# Design review: a minibinder against a MerR family regulator

The target was a MerR family transcriptional regulator from Micrococcales.

Target sequence: MHIGEMAERSGLSSRTLRHYEAIGLLPPSGRTEGGFRVYTDEDLRRLMTIRRMKALDYSTAEMGRLLDLLDVVEGDGADEDRARARAELDALQQDARDRRAKLARQVERADEFLDILDRRLT

Starting binder sequence: SMSEAVDAVVERVLDLLFNAPPSNEEKERLIRRAIRVLEEDGDEDDKDLIDFFKEELEEVLASS

Modelled complex:
């Protein structure tokens, strides 16, 4: 698929996708004969993983590291490398849970305000 | 659309910086324009892109 479809399906802008290419976070899988960028279904799945990390307020550098670890764990490299990457991801799991907890508290505060508004409507 | 206009400006600046890098004086001008357009648009999804351009700007100013 081309960059326009990638942007539409991911809900991210084409400038964001171009930024991710420029920094090496998500390079397109190829180019057409005319030079247009080509993204695969695997590229879209990878972009959706990036969206999830972005929702937890990870920086582009942090997202790149997490993707590298996920690639090693899911790859066919040496068992030692996969085990090391798994252990590092396990250590980072608590950080991801803490970020989720922060978002959950923000939702609670938003719900409290909506309850205030609802009481005024009755 | 405003989103298409922002995309056009920013993607053009990225193309020039990575495919045909201009002089430091022109880099500074292009980077400042990209930052201004992104900040005026106000899309919070652009925070990382704005930070990227601000870091590029600092590098250009340090080397001039």
């Amino acid at each position: 698929m081309h960059i326009g479809e990638m942007a539409e399906r991911s809900g991210l802008s084409s400038r964001t996708l171009r930024h991710y290419e420029a920094i090496g976070l998500l390079p397109p899988s190829g180019r057409t004969e005319g030079g247009f960028r080509v993204y695969t279904d695997e590229d879209l799945r990878r972009l959706m993983t990036i969206r999830r990390m972005k929702a937890l307020d990870y920086s582009t550098a942090e997202m790149g590291r997490l993707l590298d670890l996920l690639d090693v764990v899911e790859g066919d490299g040496a068992d030692e490398d996969r085990a090391r990457a798994r252990a590092e991801l396990d250590a980072l799991q608590q950080d991801a849970r803490d970020r989720r907890a922060k978002l959950a508290r923000q939702v609670e505060r938003a719900d409290e305000f909506l309850d205030i508004l609802d009481r005024r409507l009755t | 659309s405003m989103s298409e206009a922002v995309d056009a400006v920013v993607e053009r600046v990225l193309d020039l910086l990575f495919n045909a890098p201009p002089s430091n004086e022109e880099k500074e001008r292009l980077i400042r324009r990209a930052i201004r357009v992104l900040e005026e648009d106000g899309d919070e999804d652009d925070k990382d892109l704005i930070d990227f351009f601000k870091e590029e700007l600092e590098e250009v100013l340090a080397s001039s």

All structures and binding outcomes here were predicted by computation, and none was checked by experiment.

## Trial 1: D7N/F52Y

Replacing binder Asp7 with asparagine and Phe52 with tyrosine gave a far poorer predicted binder than the starting design, which remained the parent sequence. Asp7, in helix 1, had hydrogen-bonded to target Ser14 and lain against target Arg15, forming a salt bridge with it. Phe52, in helix 3, had rested on target His19 and Ile23. The replacements removed a charge at one site and added a hydroxyl at the other. The variant could not be placed reliably on the target, and this trial alone did not separate the two effects.

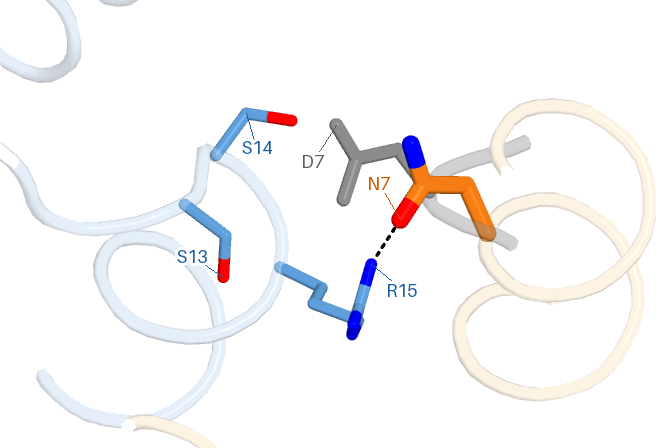
D7N beside target Ser13, Ser14 and Arg15, with the old side chain in gray, the new one in orange and the target's residues in blue. Only one of the repeated predictions is pictured each time, with dashes for its possible hydrogen bonds; the text counts only contacts that most of the models share.

## Trial 2: L14N/D15Y

Predicted affinity decreased sharply with L14N/D15Y in helix 1. In the parent sequence both positions engaged target Arg18, binder Leu14 through packing and binder Asp15 through a salt bridge. Asparagine offers little nonpolar surface and tyrosine is normally uncharged, so the pair may have weakened both kinds of hold on that arginine. No dependable bound structure emerged to confirm this.

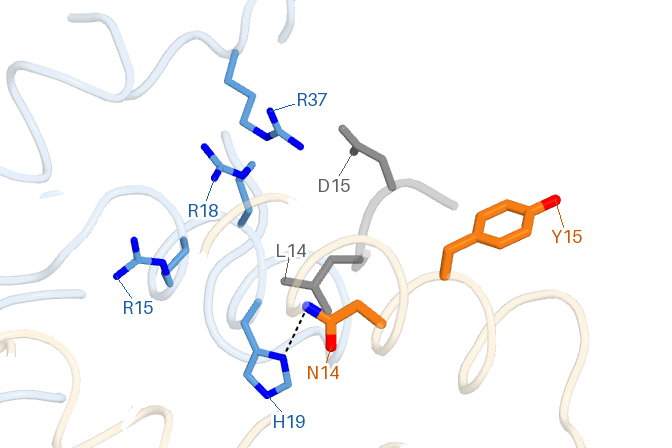
L14N and D15Y with target Arg15, Arg18, His19 and Arg37.

## Trial 3: L49I/F52Y

The helix 3 pair L49I/F52Y ranked far worse than the parent sequence. Binder Leu49 had sat against target Arg15 and His19, next to the patch covered by binder Phe52. Isoleucine branches closer to the backbone than leucine, and tyrosine extends the ring with a polar tip. These modest changes may have disturbed a close fit around target His19, although the variant's placement was too uncertain to show how.

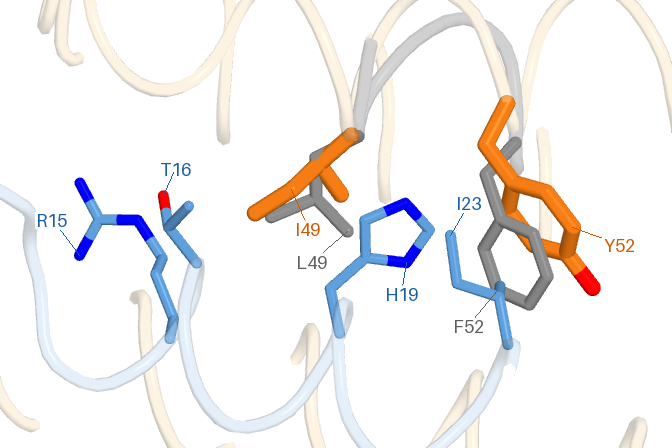
L49I and F52Y with target Arg15, Thr16, His19 and Ile23.

## Trial 4: D7A/E11Q

D7A/E11Q, on successive turns of helix 1, was expected to hurt binding greatly. Like Asp7, binder Glu11 had hydrogen-bonded to target Ser14. It had also bonded to the backbone of target Arg15 and leaned on target Ser14, Arg15 and Arg18. Alanine has no polar side chain, while glutamine keeps the reach of glutamate without its charge. Losing both acids beside an arginine-rich surface was a plausible cause, but there was no trustworthy complex to inspect.

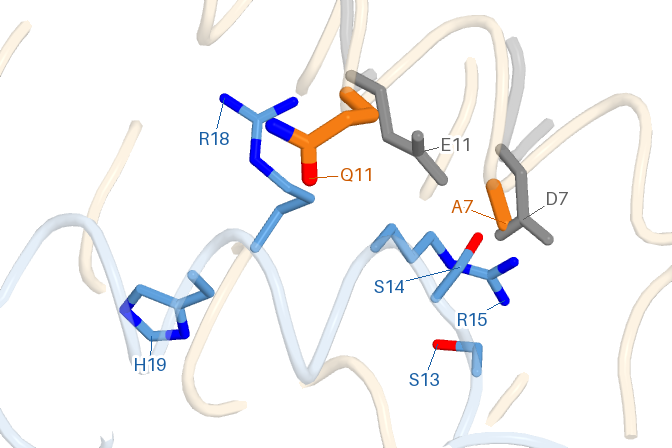
D7A and E11Q, overlaid on the parent's pose, with target Ser13, Ser14, Arg15, Arg18 and His19.

## Trial 5: E11Y/D45W

With E11Y in helix 1 and D45W in helix 3, the design was a much poorer predicted binder. Binder Asp45 had reached target Lys54 through a backbone hydrogen bond, which in principle does not require an aspartate, while binder Glu11 had fitted among target Ser14, Arg15 and Arg18. Both acids became bulky aromatics, and the prediction settled on no convincing arrangement. Crowding or lost charge at either site could have contributed.

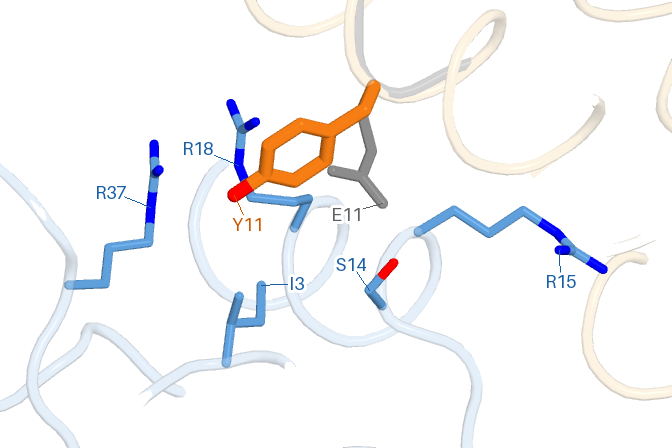
E11Y, superimposed on the parent's pose, with target Ile3, Ser14, Arg15, Arg18 and Arg37.

## Trial 6: D46P/F52D

The replacements D46P/F52D, both in helix 3, brought a large decrease in predicted affinity. Binder Asp46 had formed a salt bridge with target Arg15, which proline cannot do, and proline can also distort a helix. At binder position 52, a short, charged side chain replaced the ring that had covered target His19 and the nonpolar Ile23. Either change could explain why no reliable binding mode was found.

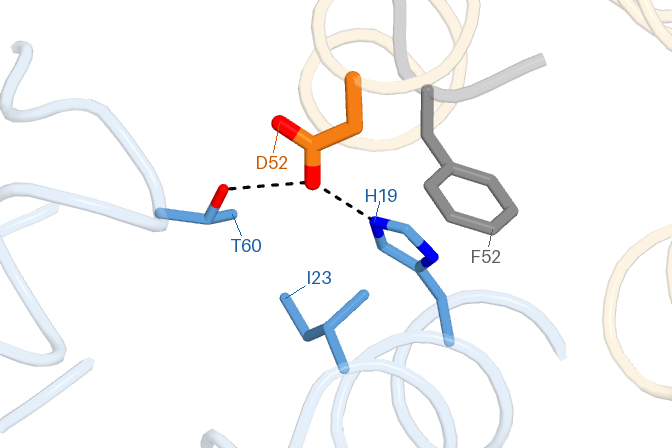
F52D with target His19, Ile23 and Thr60.

## Trial 7: D15S/L38A

The variant carrying D15S in helix 1 and L38A in helix 2 ranked far worse. Serine, small and neutral, could not reproduce the salt bridge from binder Asp15 to target Arg18. Binder Leu38 had only grazed target Arg15, but shortening it may have loosened the packing between the binder's own helices. With the bound position unresolved, an interface effect could not be distinguished from a folding effect.

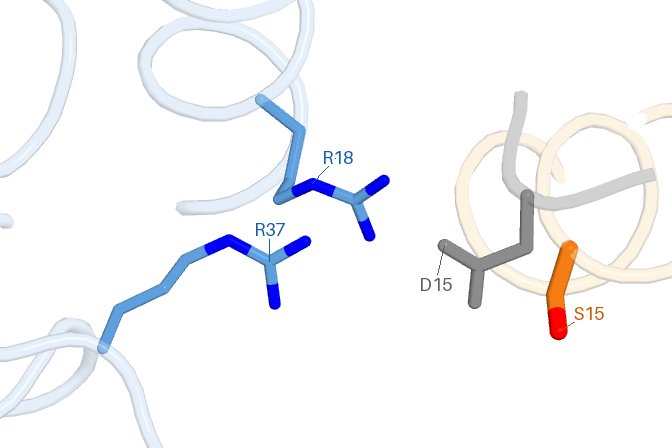
D15S, placed on the parent's pose, with target Arg18 and Arg37.

## Trial 8: D7N

On its own, D7N left predicted affinity about the same, and the parent sequence was retained. Binder Asn7 kept the hydrogen bond to target Ser14 and still lay against target Arg15, with a hydrogen bond in place of the salt bridge. A neutral polar group of similar shape therefore seemed sufficient here. By comparison, the large loss in trial 1 pointed to F52Y, at least in the presence of Asn7.

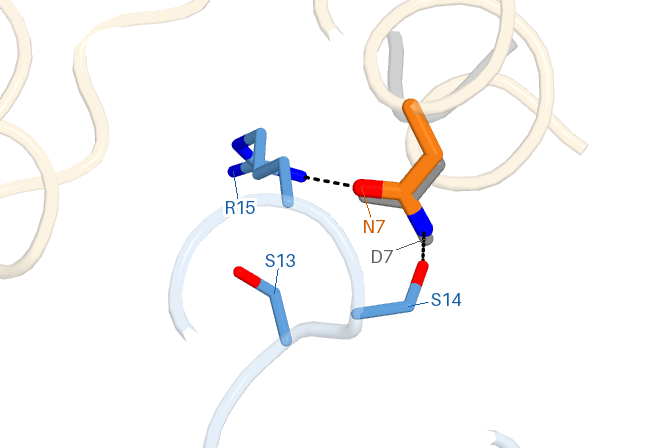
D7N with target Ser13, Ser14 and Arg15.

## Trial 9: V10D/E11D

Introducing adjacent aspartates into helix 1, V10D/E11D, was expected to hurt severely. Binder Val10 had provided a nonpolar surface for target Arg15, and binder Glu11 had used a side chain one carbon longer than aspartate to reach target Ser14. The variant had no well-defined place on the target despite its extra negative charge. Lost packing, shorter reach and the weak helix preference of aspartate were all possible reasons.

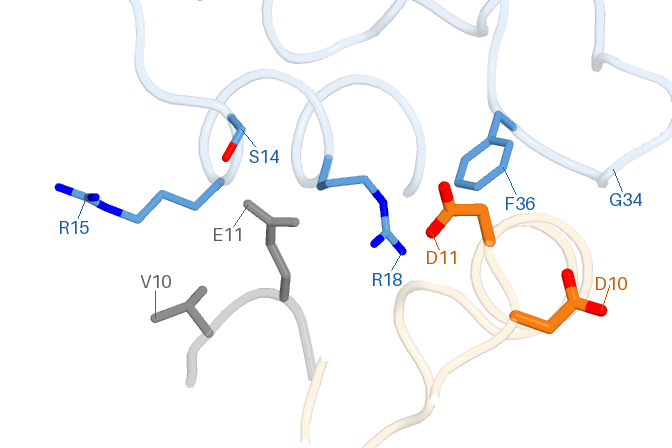
V10D and E11D, overlaid on the parent's pose, with target Ser14, Arg15, Arg18, Gly34 and Phe36.

## Trial 10: D15R/F52Y

D15R/F52Y produced a far poorer predicted binder. The replacement at binder position 15 put a positive charge where an acid had paired with target Arg18, possibly turning attraction into repulsion. However, it came with the tyrosine at binder position 52 that was already under suspicion. The modelled complex was unreliable, and the cost of the charge reversal itself stayed unknown.

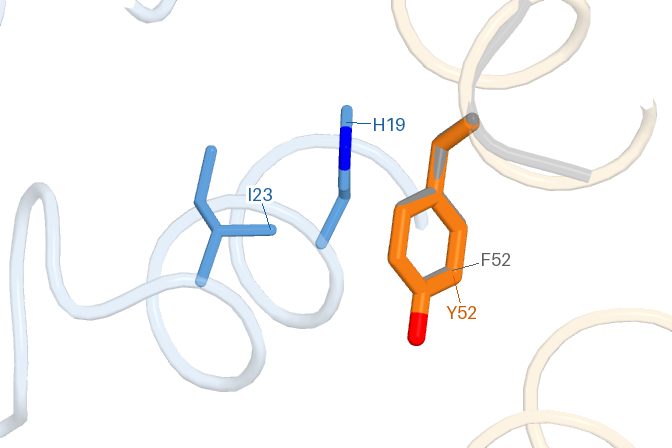
F52Y, superimposed on the parent's pose, with target His19 and Ile23.

## Trial 11: D7E/L49E

Under D7E/L49E, predicted affinity decreased steeply. Binder position 7 kept its charge but grew longer, which may have misaligned it with target Ser14 and Arg15. Binder position 49 exchanged the leucine that had pressed against target Arg15 and His19 for a carboxylate, a group that is costly to shield from water. No new contacts could be trusted, but as in trial 9, an extra acid near target Arg15 did not rescue the pair.

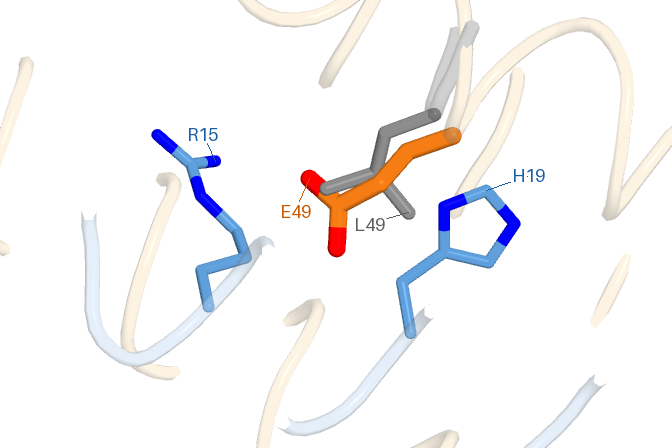
L49E with target Arg15 and His19.

## Trial 12: D43Q/F52Y

The combination D43Q/F52Y ranked much worse than the parent sequence. Binder Asp43, in the loop before helix 3, had made a salt bridge with target Arg15 that glutamine could not preserve. Like every earlier variant with binder Tyr52, this one lacked a credible bound structure. That pattern suggested the hydroxyl was poorly tolerated near target His19 and Ile23, and it left the importance of the loop acid open.

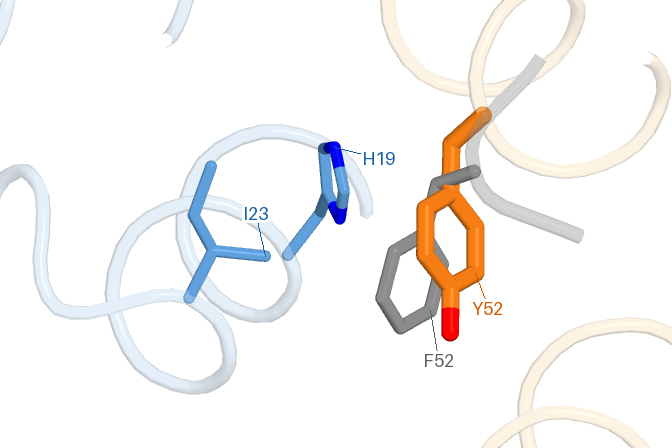
F52Y with target His19 and Ile23.

## Trial 13: D7S/F52Q

Together, D7S and F52Q were expected to hurt binding substantially. Serine at binder position 7 could still form hydrogen bonds, though with less reach toward target Ser14 and Arg15 than aspartate or asparagine. Glutamine at binder position 52 lacked the flat, nonpolar face that had met target His19 and Ile23. The result was consistent with a preference for phenylalanine there, but the docking was uncertain and neither replacement was isolated.

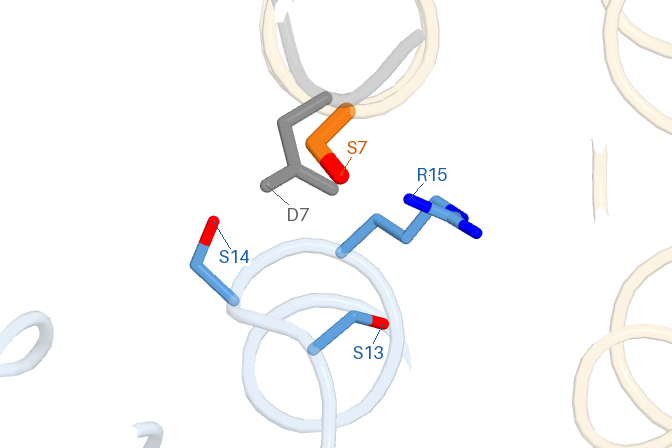
D7S, placed on the parent's pose, with target Ser13, Ser14 and Arg15.

## Trial 14: F18A/K27R

F18A in helix 1 with K27R in helix 2 gave a better predicted binder, which became the parent sequence. Binder Phe18 had touched target Ala22, whereas Ala18 made no persistent contact, and neither lysine nor arginine at binder position 27 engaged the target consistently.

The other changes centred on target Arg15. It gained a hydrogen bond with the backbone of binder Ser3, its own backbone bonded to binder Asp7 instead of Glu11, and it lost a salt bridge with binder Asp41. Removing the large ring may have let helix 1 settle differently, but the contacts did not clearly explain the gain, and neither replacement could be credited alone.

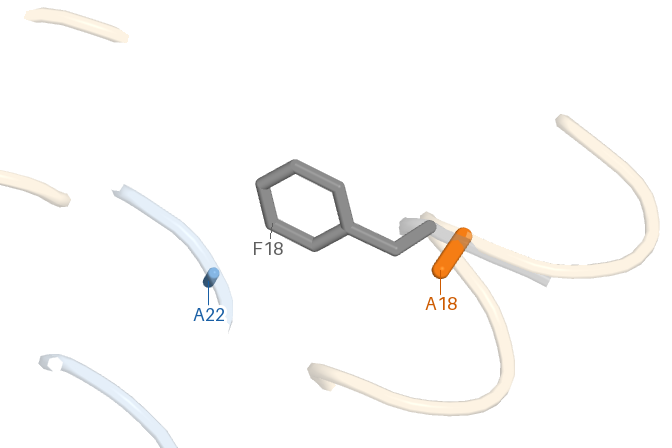
F18A with target Ala22.

## Trial 15: L14F

Adding L14F to the new parent sequence increased predicted affinity, and the replacement was carried forward. Binder Leu14, in helix 1, had packed only against target Arg18, while Phe14 kept that contact and extended to target His19 and Ala22. The broader ring probably covered this surface more fully, since aromatic faces suit arginine, histidine and small nonpolar side chains. It may also have used room left by F18A, although L14F was not tried without it. Elsewhere, binder Ser3 added a hydrogen bond to target Arg15, and binder Glu11 stopped packing against target Ser14 and Arg15.

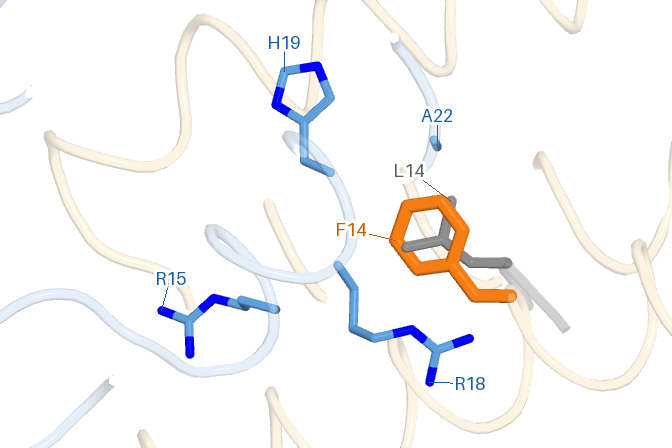
L14F with target Arg15, Arg18, His19 and Ala22.

## Trial 16: A18K/L49I

A18K/L49I ranked worse than the parent sequence and was not kept. Binder Lys18 formed a salt bridge with target Glu21, but also brought its positive charge close to target Arg31 and Arg37. Binder Ile49 met target Arg15 and His19, as leucine had. Binder Glu11 regained its packing against target Ser14 and binder Asp41 its salt bridge with target Arg15, while binder Ser3 lost its newest hydrogen bond. Repulsion around the lysine may have outweighed the gains, or isoleucine, also present in trial 3, may have fitted less well.

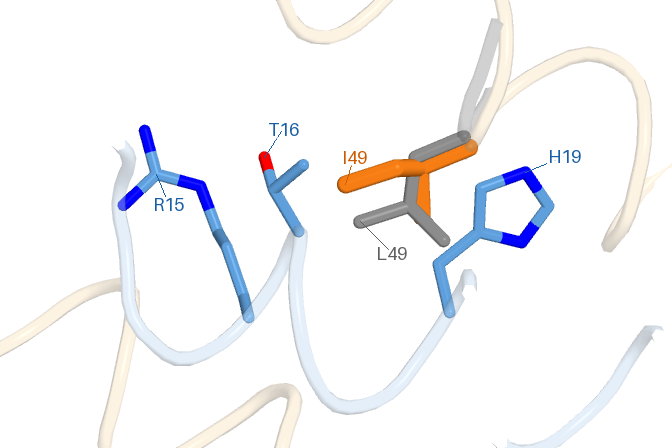
L49I with target Arg15, Thr16 and His19.

## The resulting design: L14F/F18A/K27R

The best design came from trial 15. It ranked far better than the starting design, and its interface was predicted with confidence.

Final binder sequence: SMSEAVDAVVERVFDLLANAPPSNEERERLIRRAIRVLEEDGDEDDKDLIDFFKEELEEVLASS

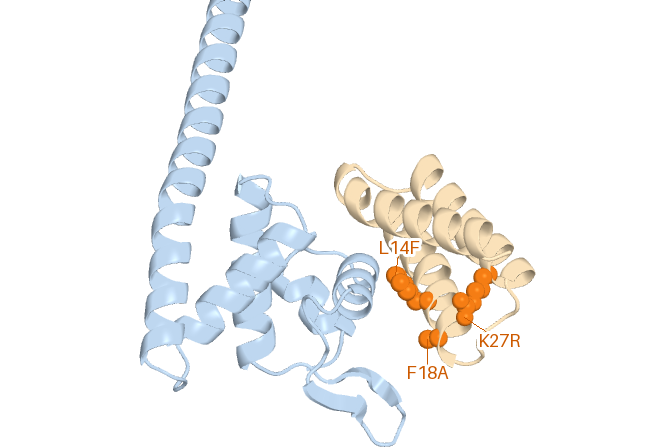
The whole final complex, with the target in pale blue, the binder in pale orange and the side chains changed by L14F/F18A/K27R as orange spheres.

## What the predictions favored

The predictions favored a binder that surrounded target Arg15 with both polar and nonpolar groups. Binder Asp7, Asp43 and Asp46 supplied salt bridges, Ser3 supplied hydrogen bonding, and Val6, Val10 and Leu49 supplied packing. Binder position 7, which also bonded to target Ser14, accepted asparagine in the starting design. Binder Glu11 and Asp15 paired with target Arg18 in the final complex, with Glu11 also reaching target Ser14. The initial contacts with target Lys54 and Thr60 were absent from that interface.

Around target His19, the preference was for nonpolar rings: binder Phe14 toward target Arg18 and Ala22, and binder Phe52 toward target Ile23. Alanine was sufficient at binder position 18.

The predictions argued against tyrosine or more polar residues at binder position 52, acids in place of Val10 or Leu49, isoleucine at 49, lysine at 18, and giving up Glu11 or Asp15. These cautions came from paired replacements, so they were less certain than the benefit of binder Phe14, which was tested as a single change.